The target is a zinc finger Ogr/Delta-type domain-containing protein from Ralstonia.

Target sequence: MLMTCPHCKGRLKIRTSREVTLLTREAYLQCEDVHCAYTCVAIISQVRTIAPSMKPNPLAYLPVSTKRPAAEDTRQLDLLGGK

Starting minibinder: HNFLRNFGDNMADYDRVFREADRYLRRGDPDGALRLARAARRAARSDAGRIAMIALIRHIMNVKEAGVNPKSMAAFRAAVRSMRRYLRRRMRQQ

Here is the predicted structure of the unmutated complex.
């Protein structure tokens, strides 16, 4: 996985990763700039399903969206939205 | 959660967290399971322990969203089995 390094704005590359659950991985990231040398552990987790699988695995359950009506509550379906 | 006072960040303590979280969910109390998992995350002293508790929190929230039923609990228990495998592997490297 490719991420921006928070220190030098270069690229963080995945050195290794391993599964924690079907929905979560642990990843060791290292900045490609040897003069920065930033190294970290990240968690990669699926947050919500946008479109359900046509070949579902019931053990990989991830809710599609908030169940709230849109009437008075405009809460975002995307966790990155307006909050 | 008295056992968290002496949390040793070992497999036995995490297995206790998993059992108690399952119990909270079976009783229809996912917020209790979340409080437990968040407290265990704070008590963890290793990266592996913290990561497993973050995953546990995610999976408890999935059950809370879906409601407690056979399908959601089966997925939760499969996730717990995976978390236990992850922790056993990571703790052998200490």
């Amino acid at each position: 996985m490719l991420m921006t390094c928070p220190h030098c704005k270069g690229r963080l590359k995945i050195r290794t990763s391993r599964e924690v659950t079907l929905l979560t991985r642990e990843a060791y990231l290292q900045c490609e700039d040897v003069h920065c040398a930033y190294t970290c552990v990240a968690i990669i987790s699926q947050v919500r399903t946008i479109a359900p699988s046509m070949k579902p695995n019931p053990l990989a359950y991830l809710p599609v969206s908030t169940k709230r009506p849109a009437a008075e509550d405009t809460r975002q379906l995307d966790l990155l939205g307006g909050k | 959660h008295n056992f968290l006072r002496n949390f040793g960040d070992n497999m036995a303590d995490y297995d206790r967290v998993f059992r108690e979280a399952d119990r909270y969910l079976r009783r229809g109390d996912p917020d209790g399971a979340l409080r437990l998992a968040r407290a265990a995350r704070r008590a963890a002293r290793s990266d592996a322990g913290r990561i497993a508790m973050i995953a546990l929190i995610r999976h408890i929230m999935n059950v809370k969203e879906a409601g407690v039923n056979p399908k959601s609990m089966a997925a939760f228990r499969a996730a717990v089995r995976s978390m236990r495998r992850y922790l056993r592997r990571r703790m052998r490297q200490q």

All structures and outcomes here are computed, and it would take experiments to confirm them.

The first variant, D47S+A55L+R90N, underperforms the starting design by a wide margin in silico. In the starting binder, R90 forms a salt bridge with target E26 and a hydrogen bond to target Y28, A55 rests against target T24, and D47 only grazes target V41. The variant has no reliable pose to inspect. Asparagine cannot keep the salt bridge, and leucine may crowd the space alanine fills, but the edits cannot be judged separately. The starting design remains the current lead.

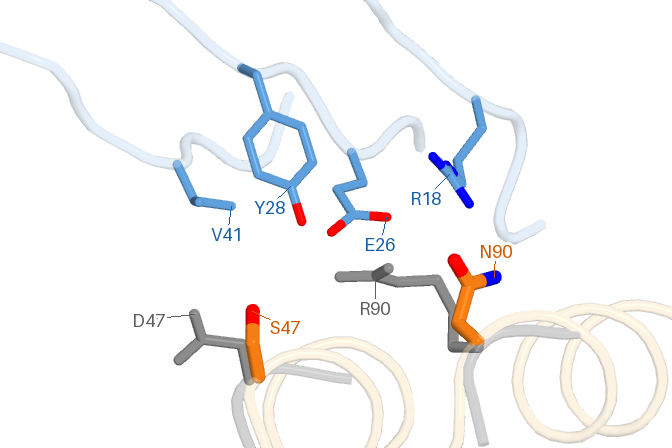
R90N and D47S overlaid on the starting pose near target R18, E26, Y28 and V41, with old side chains gray, new ones orange and target residues blue. In every panel, a dashed line is a polar contact in that particular model; the description keeps to bonds found in a majority of the models.

With I51T+A66I+M83I, the modelled interaction gets stronger. On binder helix 4, I51 lies against V20, E26 and I43 of the target's strands. Threonine gives up V20 but adds a hydrogen bond to E26, plausibly a better match for a spot that is partly charged. Binder A66 touches only target Y61, whereas isoleucine extends along that loop to L62 and P63. Binder position 83 stays against target T21. All three edits are carried forward.

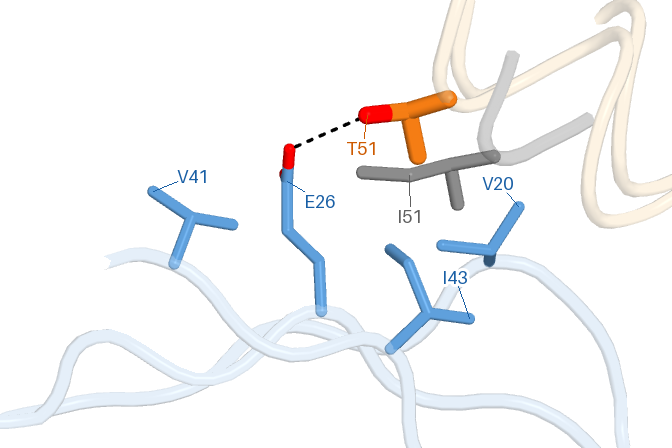
I51T with target V20, E26, V41 and I43.

K71N is predicted to be very harmful. K71, on binder helix 5, lies against target Y61, and with asparagine there the complex cannot be placed with confidence. A long lysine can stretch across an aromatic ring in a way a short amide cannot, although that contact alone is a thin explanation for so large a drop. K71 stays.

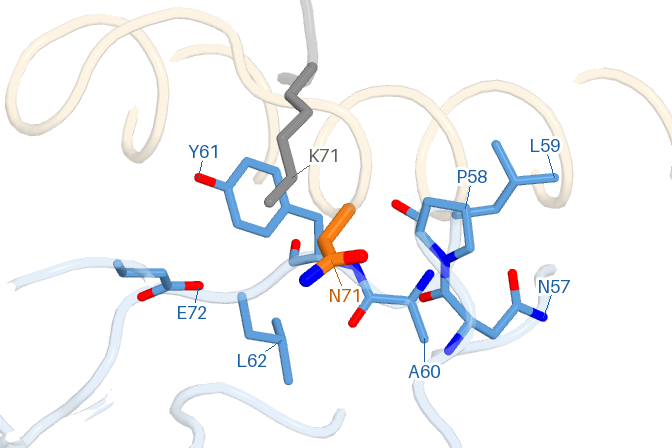
K71N superimposed on the earlier pose, with target N57, P58, L59, A60, Y61, L62 and E72.

T51I+E65A+I83M is inferior to the current lead by the score and is dropped. Two of these edits restore starting residues. Binder I51 regains target V20 but loses the hydrogen bond to target E26, while A65 and M83 still touch target P63 and T21, respectively. Binder R58 also loses contact with target S45. The missing hydrogen bond is a reasonable suspect, though this variant does not isolate it.

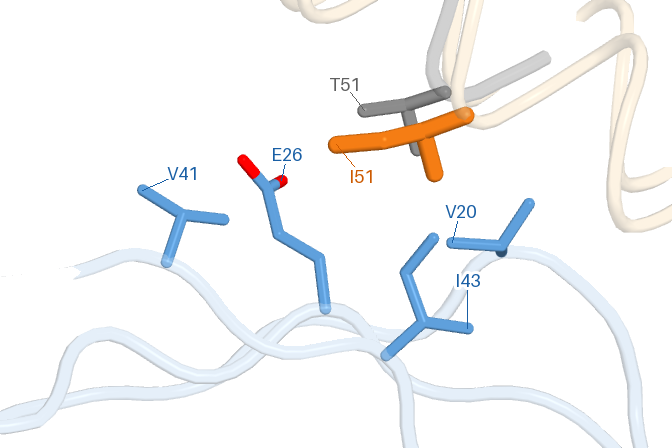
T51I beside target V20, E26, V41 and I43.

T51V on its own underperforms in silico. This is a cleaner comparison, because valine has nearly the shape of threonine, with a methyl in place of the hydroxyl. It touches target V20, E26 and I43 but cannot hydrogen bond to the glutamate. The likely lesson is that a polar partner for target E26 is worth more here than extra hydrophobic contact, and the binder keeps T51.

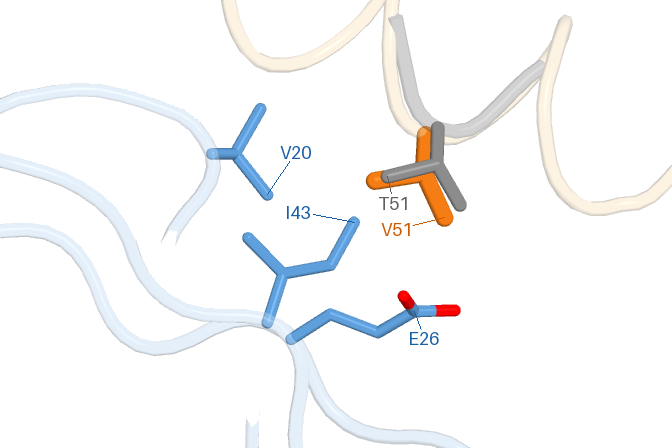
T51V with target V20, E26 and I43.

H59F+M61S+S72G outperforms the current lead in silico. Binder H59 hydrogen bonds to target T21 and touches L23. Phenylalanine leaves T21 and sits against target L23 and Y61, hydrophobic and aromatic neighbours that should suit a nonpolar ring. Binder position 61 has no consistent target contact before or after, and G72 only brushes target Y61, which serine rested against. Elsewhere, binder A55 settles against target V20 and T24, and R58 gains a hydrogen bond to target S45. F59 is the most visible change, but the credit belongs to the set, which becomes the current lead.

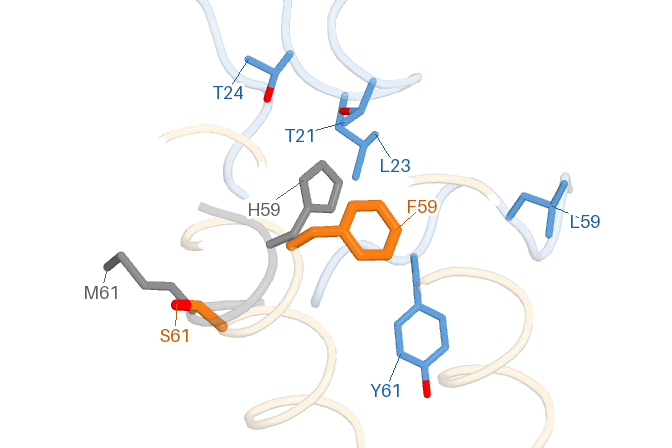
H59F and M61S with target T21, L23, T24, L59 and Y61.

K71M makes the modelled interaction much weaker, leaving no trustworthy pose. In the current lead, binder K71 hardly reaches target Y61, so the contacts do not explain the result. Since both a polar amide and a long nonpolar chain fare badly here, the positive charge may matter in some indirect way. Lysine is retained.

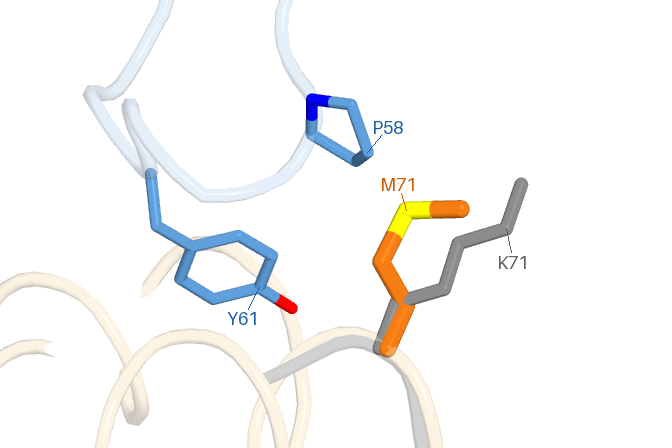
K71M placed on the earlier pose, near target P58 and Y61.

A75M is far inferior by the score and is discarded. Binder A75 tucks against L59 and Y61 of the target loop, and the methionine variant yields no dependable complex. An alanine already touching its neighbours often has little spare room, so the longer side chain probably keeps the loop from lying against helix 5.

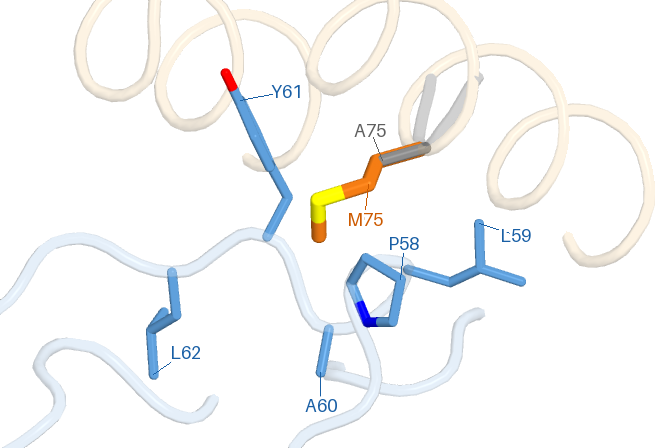
A75M overlaid on the earlier pose, with target P58, L59, A60, Y61 and L62.

E65D+I66F+A79S underperforms heavily in silico. Binder F66 looks well engaged, keeping target Y61, L62 and P63 while adding S65 and a backbone hydrogen bond to Y61. However, the shorter D65 leaves target P63 and only skims R68 and P69. Binder N62 also loses its packing against target L62 and P63, and R58 loses its hydrogen bond to target S45. S79 still touches target T21. Local gains may come at the expense of the loop's overall fit, and none of the edits is kept.

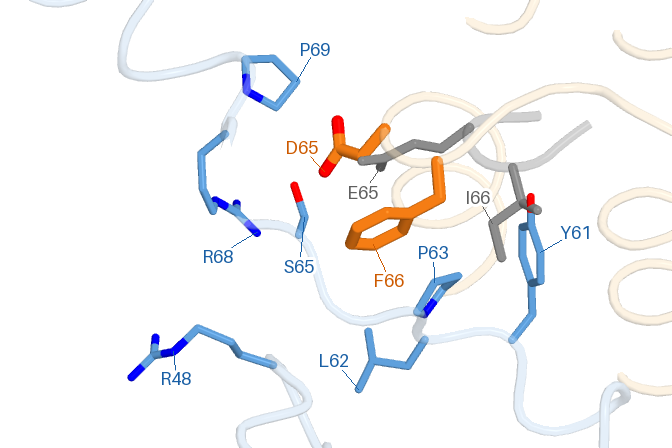
I66F and E65D with target R48, Y61, L62, P63, S65, R68 and P69.

N62W is predicted to do severe harm. Binder N62 hydrogen bonds to the backbone of target Y61 and nestles against Y61, L62 and P63. A small amide is well suited to holding an exposed loop backbone. Tryptophan probably neither fits the space nor reproduces that bond, though there is no credible pose to check. The current lead is unchanged.

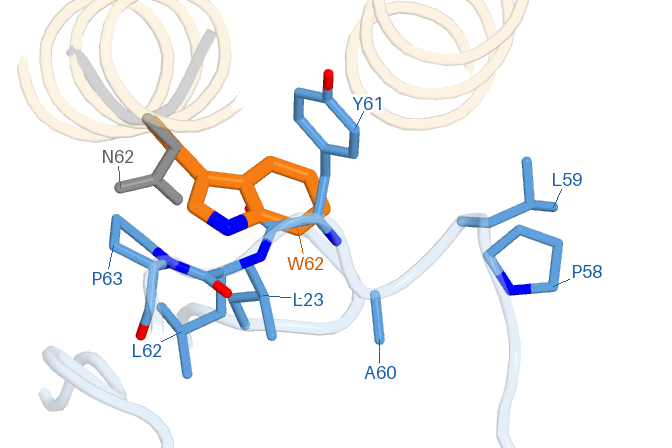
N62W superimposed on the earlier pose, with target L23, P58, L59, A60, Y61, L62 and P63.

For E65F+I83V+R90H, the modelled interaction gets weaker. Binder H90 hydrogen bonds to target R18 and removes the close approach of two arginines, but it forfeits the salt bridge with target E26. V83 keeps the backbone hydrogen bond with target V20 while losing contact with T21, and F65 touches target P63 just as glutamate does. Binder R58 also lets go of target S45. Relief from charge repulsion apparently does not cover the combined losses, so the variant is set aside.

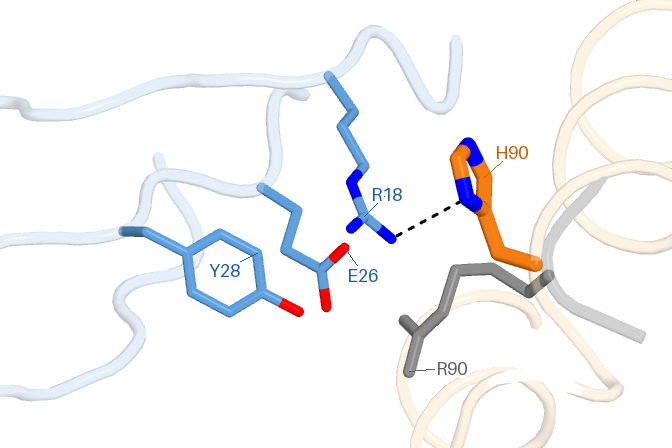
R90H with target R18, E26 and Y28.

T51I+R58L+I66A is about level with the current lead by the score and does not replace it. Binder I51 again lacks the hydrogen bond to target E26, and L58 trades the bond to target S45 for faint contact with T24 and S45. A66 releases target L62 and P63 but gains a backbone hydrogen bond to Y61. Given the earlier results at position 51, a tie suggests that another edit is offsetting a loss there.

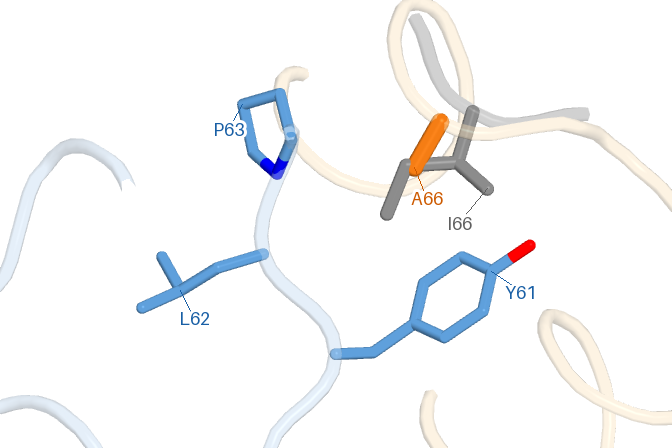
I66A beside target Y61, L62 and P63.

K71E+A78L+Y86E falls far behind in silico, with no convincing pose, and is rejected. Binder Y86 lies across target R18, V20 and E26 and hydrogen bonds to E26. Glutamate would remove that broad ring and put one negative charge beside another. Leucine adds bulk where binder A78 meets target L59, and K71E reverses the charge at an already sensitive position. Any of these could contribute.

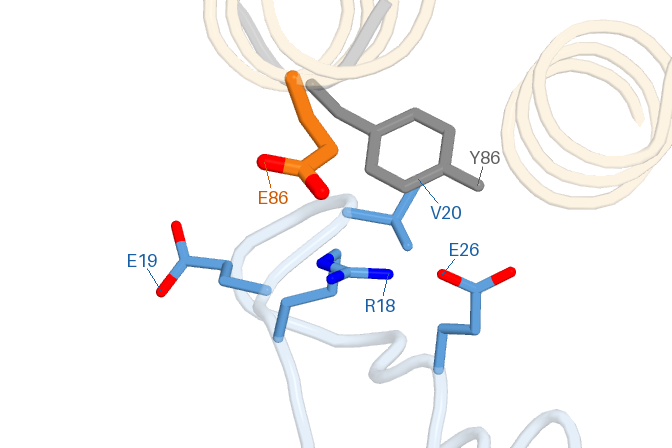
Y86E placed on the earlier pose, with target R18, E19, V20 and E26.

A75S is predicted to be harmful. Serine keeps the contacts with target L59 and Y61 and even adds a hydrogen bond to the backbone of target P58. Burying a hydroxyl among nonpolar side chains may cost more than that bond returns. Together with A75M, this suggests the position needs to be both small and nonpolar, and alanine stays.

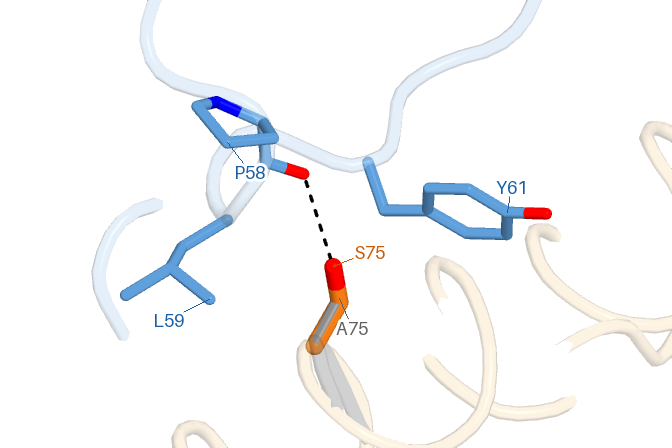
A75S with target P58, L59 and Y61.

R58L alone is superior by the score and becomes the current lead. Binder R58 touches and hydrogen bonds to target S45, whereas leucine makes only glancing contact with T24 and S45, so the contacts do not account for the gain. Leucine may be cheaper to hold at the interface than a flexible, charged arginine. The result also fits the idea that R58L compensates for its companions in T51I+R58L+I66A.

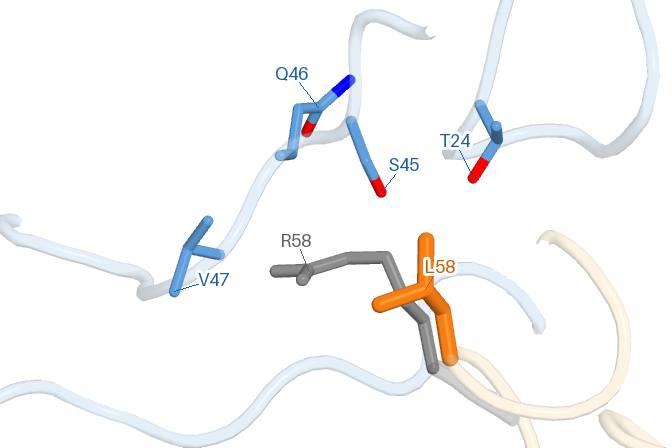
R58L with target T24, S45, Q46 and V47.

With E65M+I83T+R90Q, the modelled interaction gets far weaker, and the variant cannot be positioned reliably. In the current lead, binder E65 forms a salt bridge with target R48, and R90 forms another with target E26. Neutral replacements can keep neither. Threonine also offers less nonpolar surface where binder I83 meets target T21. The lost charge pairs are a plausible cause, but the edits are not tested separately, and all are dropped.

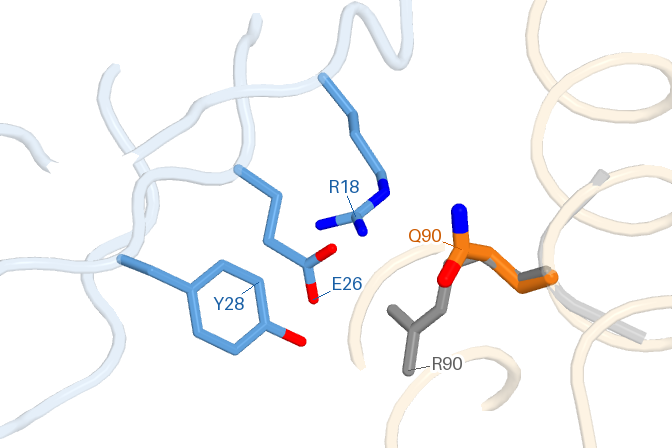
R90Q overlaid on the earlier pose, near target R18, E26 and Y28.

The best design overall is therefore the one reached with R58L, which carries I51T+R58L+H59F+M61S+A66I+S72G+M83I relative to the start. It far outperforms the starting design in silico, and its interface is predicted with confidence.

Final sequence: HNFLRNFGDNMADYDRVFREADRYLRRGDPDGALRLARAARRAARSDAGRTAMIALILFISNVKEIGVNPKGMAAFRAAVRSIRRYLRRRMRQQ

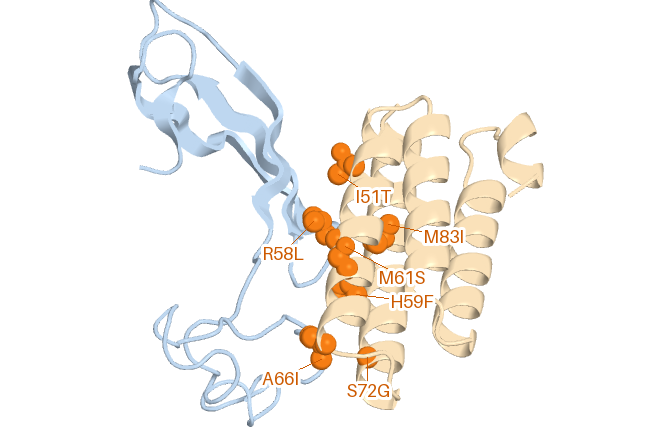
The whole final complex, with the target pale blue, the binder pale orange and side chains that differ from the start as orange spheres.

The predictions favor a binder whose helices 4 and 5 engage both the target's strands and its loop from L59 to P63. On the strands, target E26 is best served by hydroxyls from binder T51 and Y86 and a positive charge from R90, even with target R18 nearby. Around these, binder I54, A55, A79 and I83 provide nonpolar cover for target I43, T24, V20 and T21. Leucine is preferred to arginine at binder position 58.

Along the loop, the predictions favor a small amide at binder position 62 to hold the backbone of target Y61, and alanine at binder position 75. Hydrophobic F59 and I66 also meet target Y61, and acidic E65 pairs with target R48, though these three are only tested in combination. Binder K71 is worth keeping despite its sparse contact. The changes to avoid are added bulk at binder positions 62 and 75, a hydroxyl at 75, and the removal of polar partners from target E26.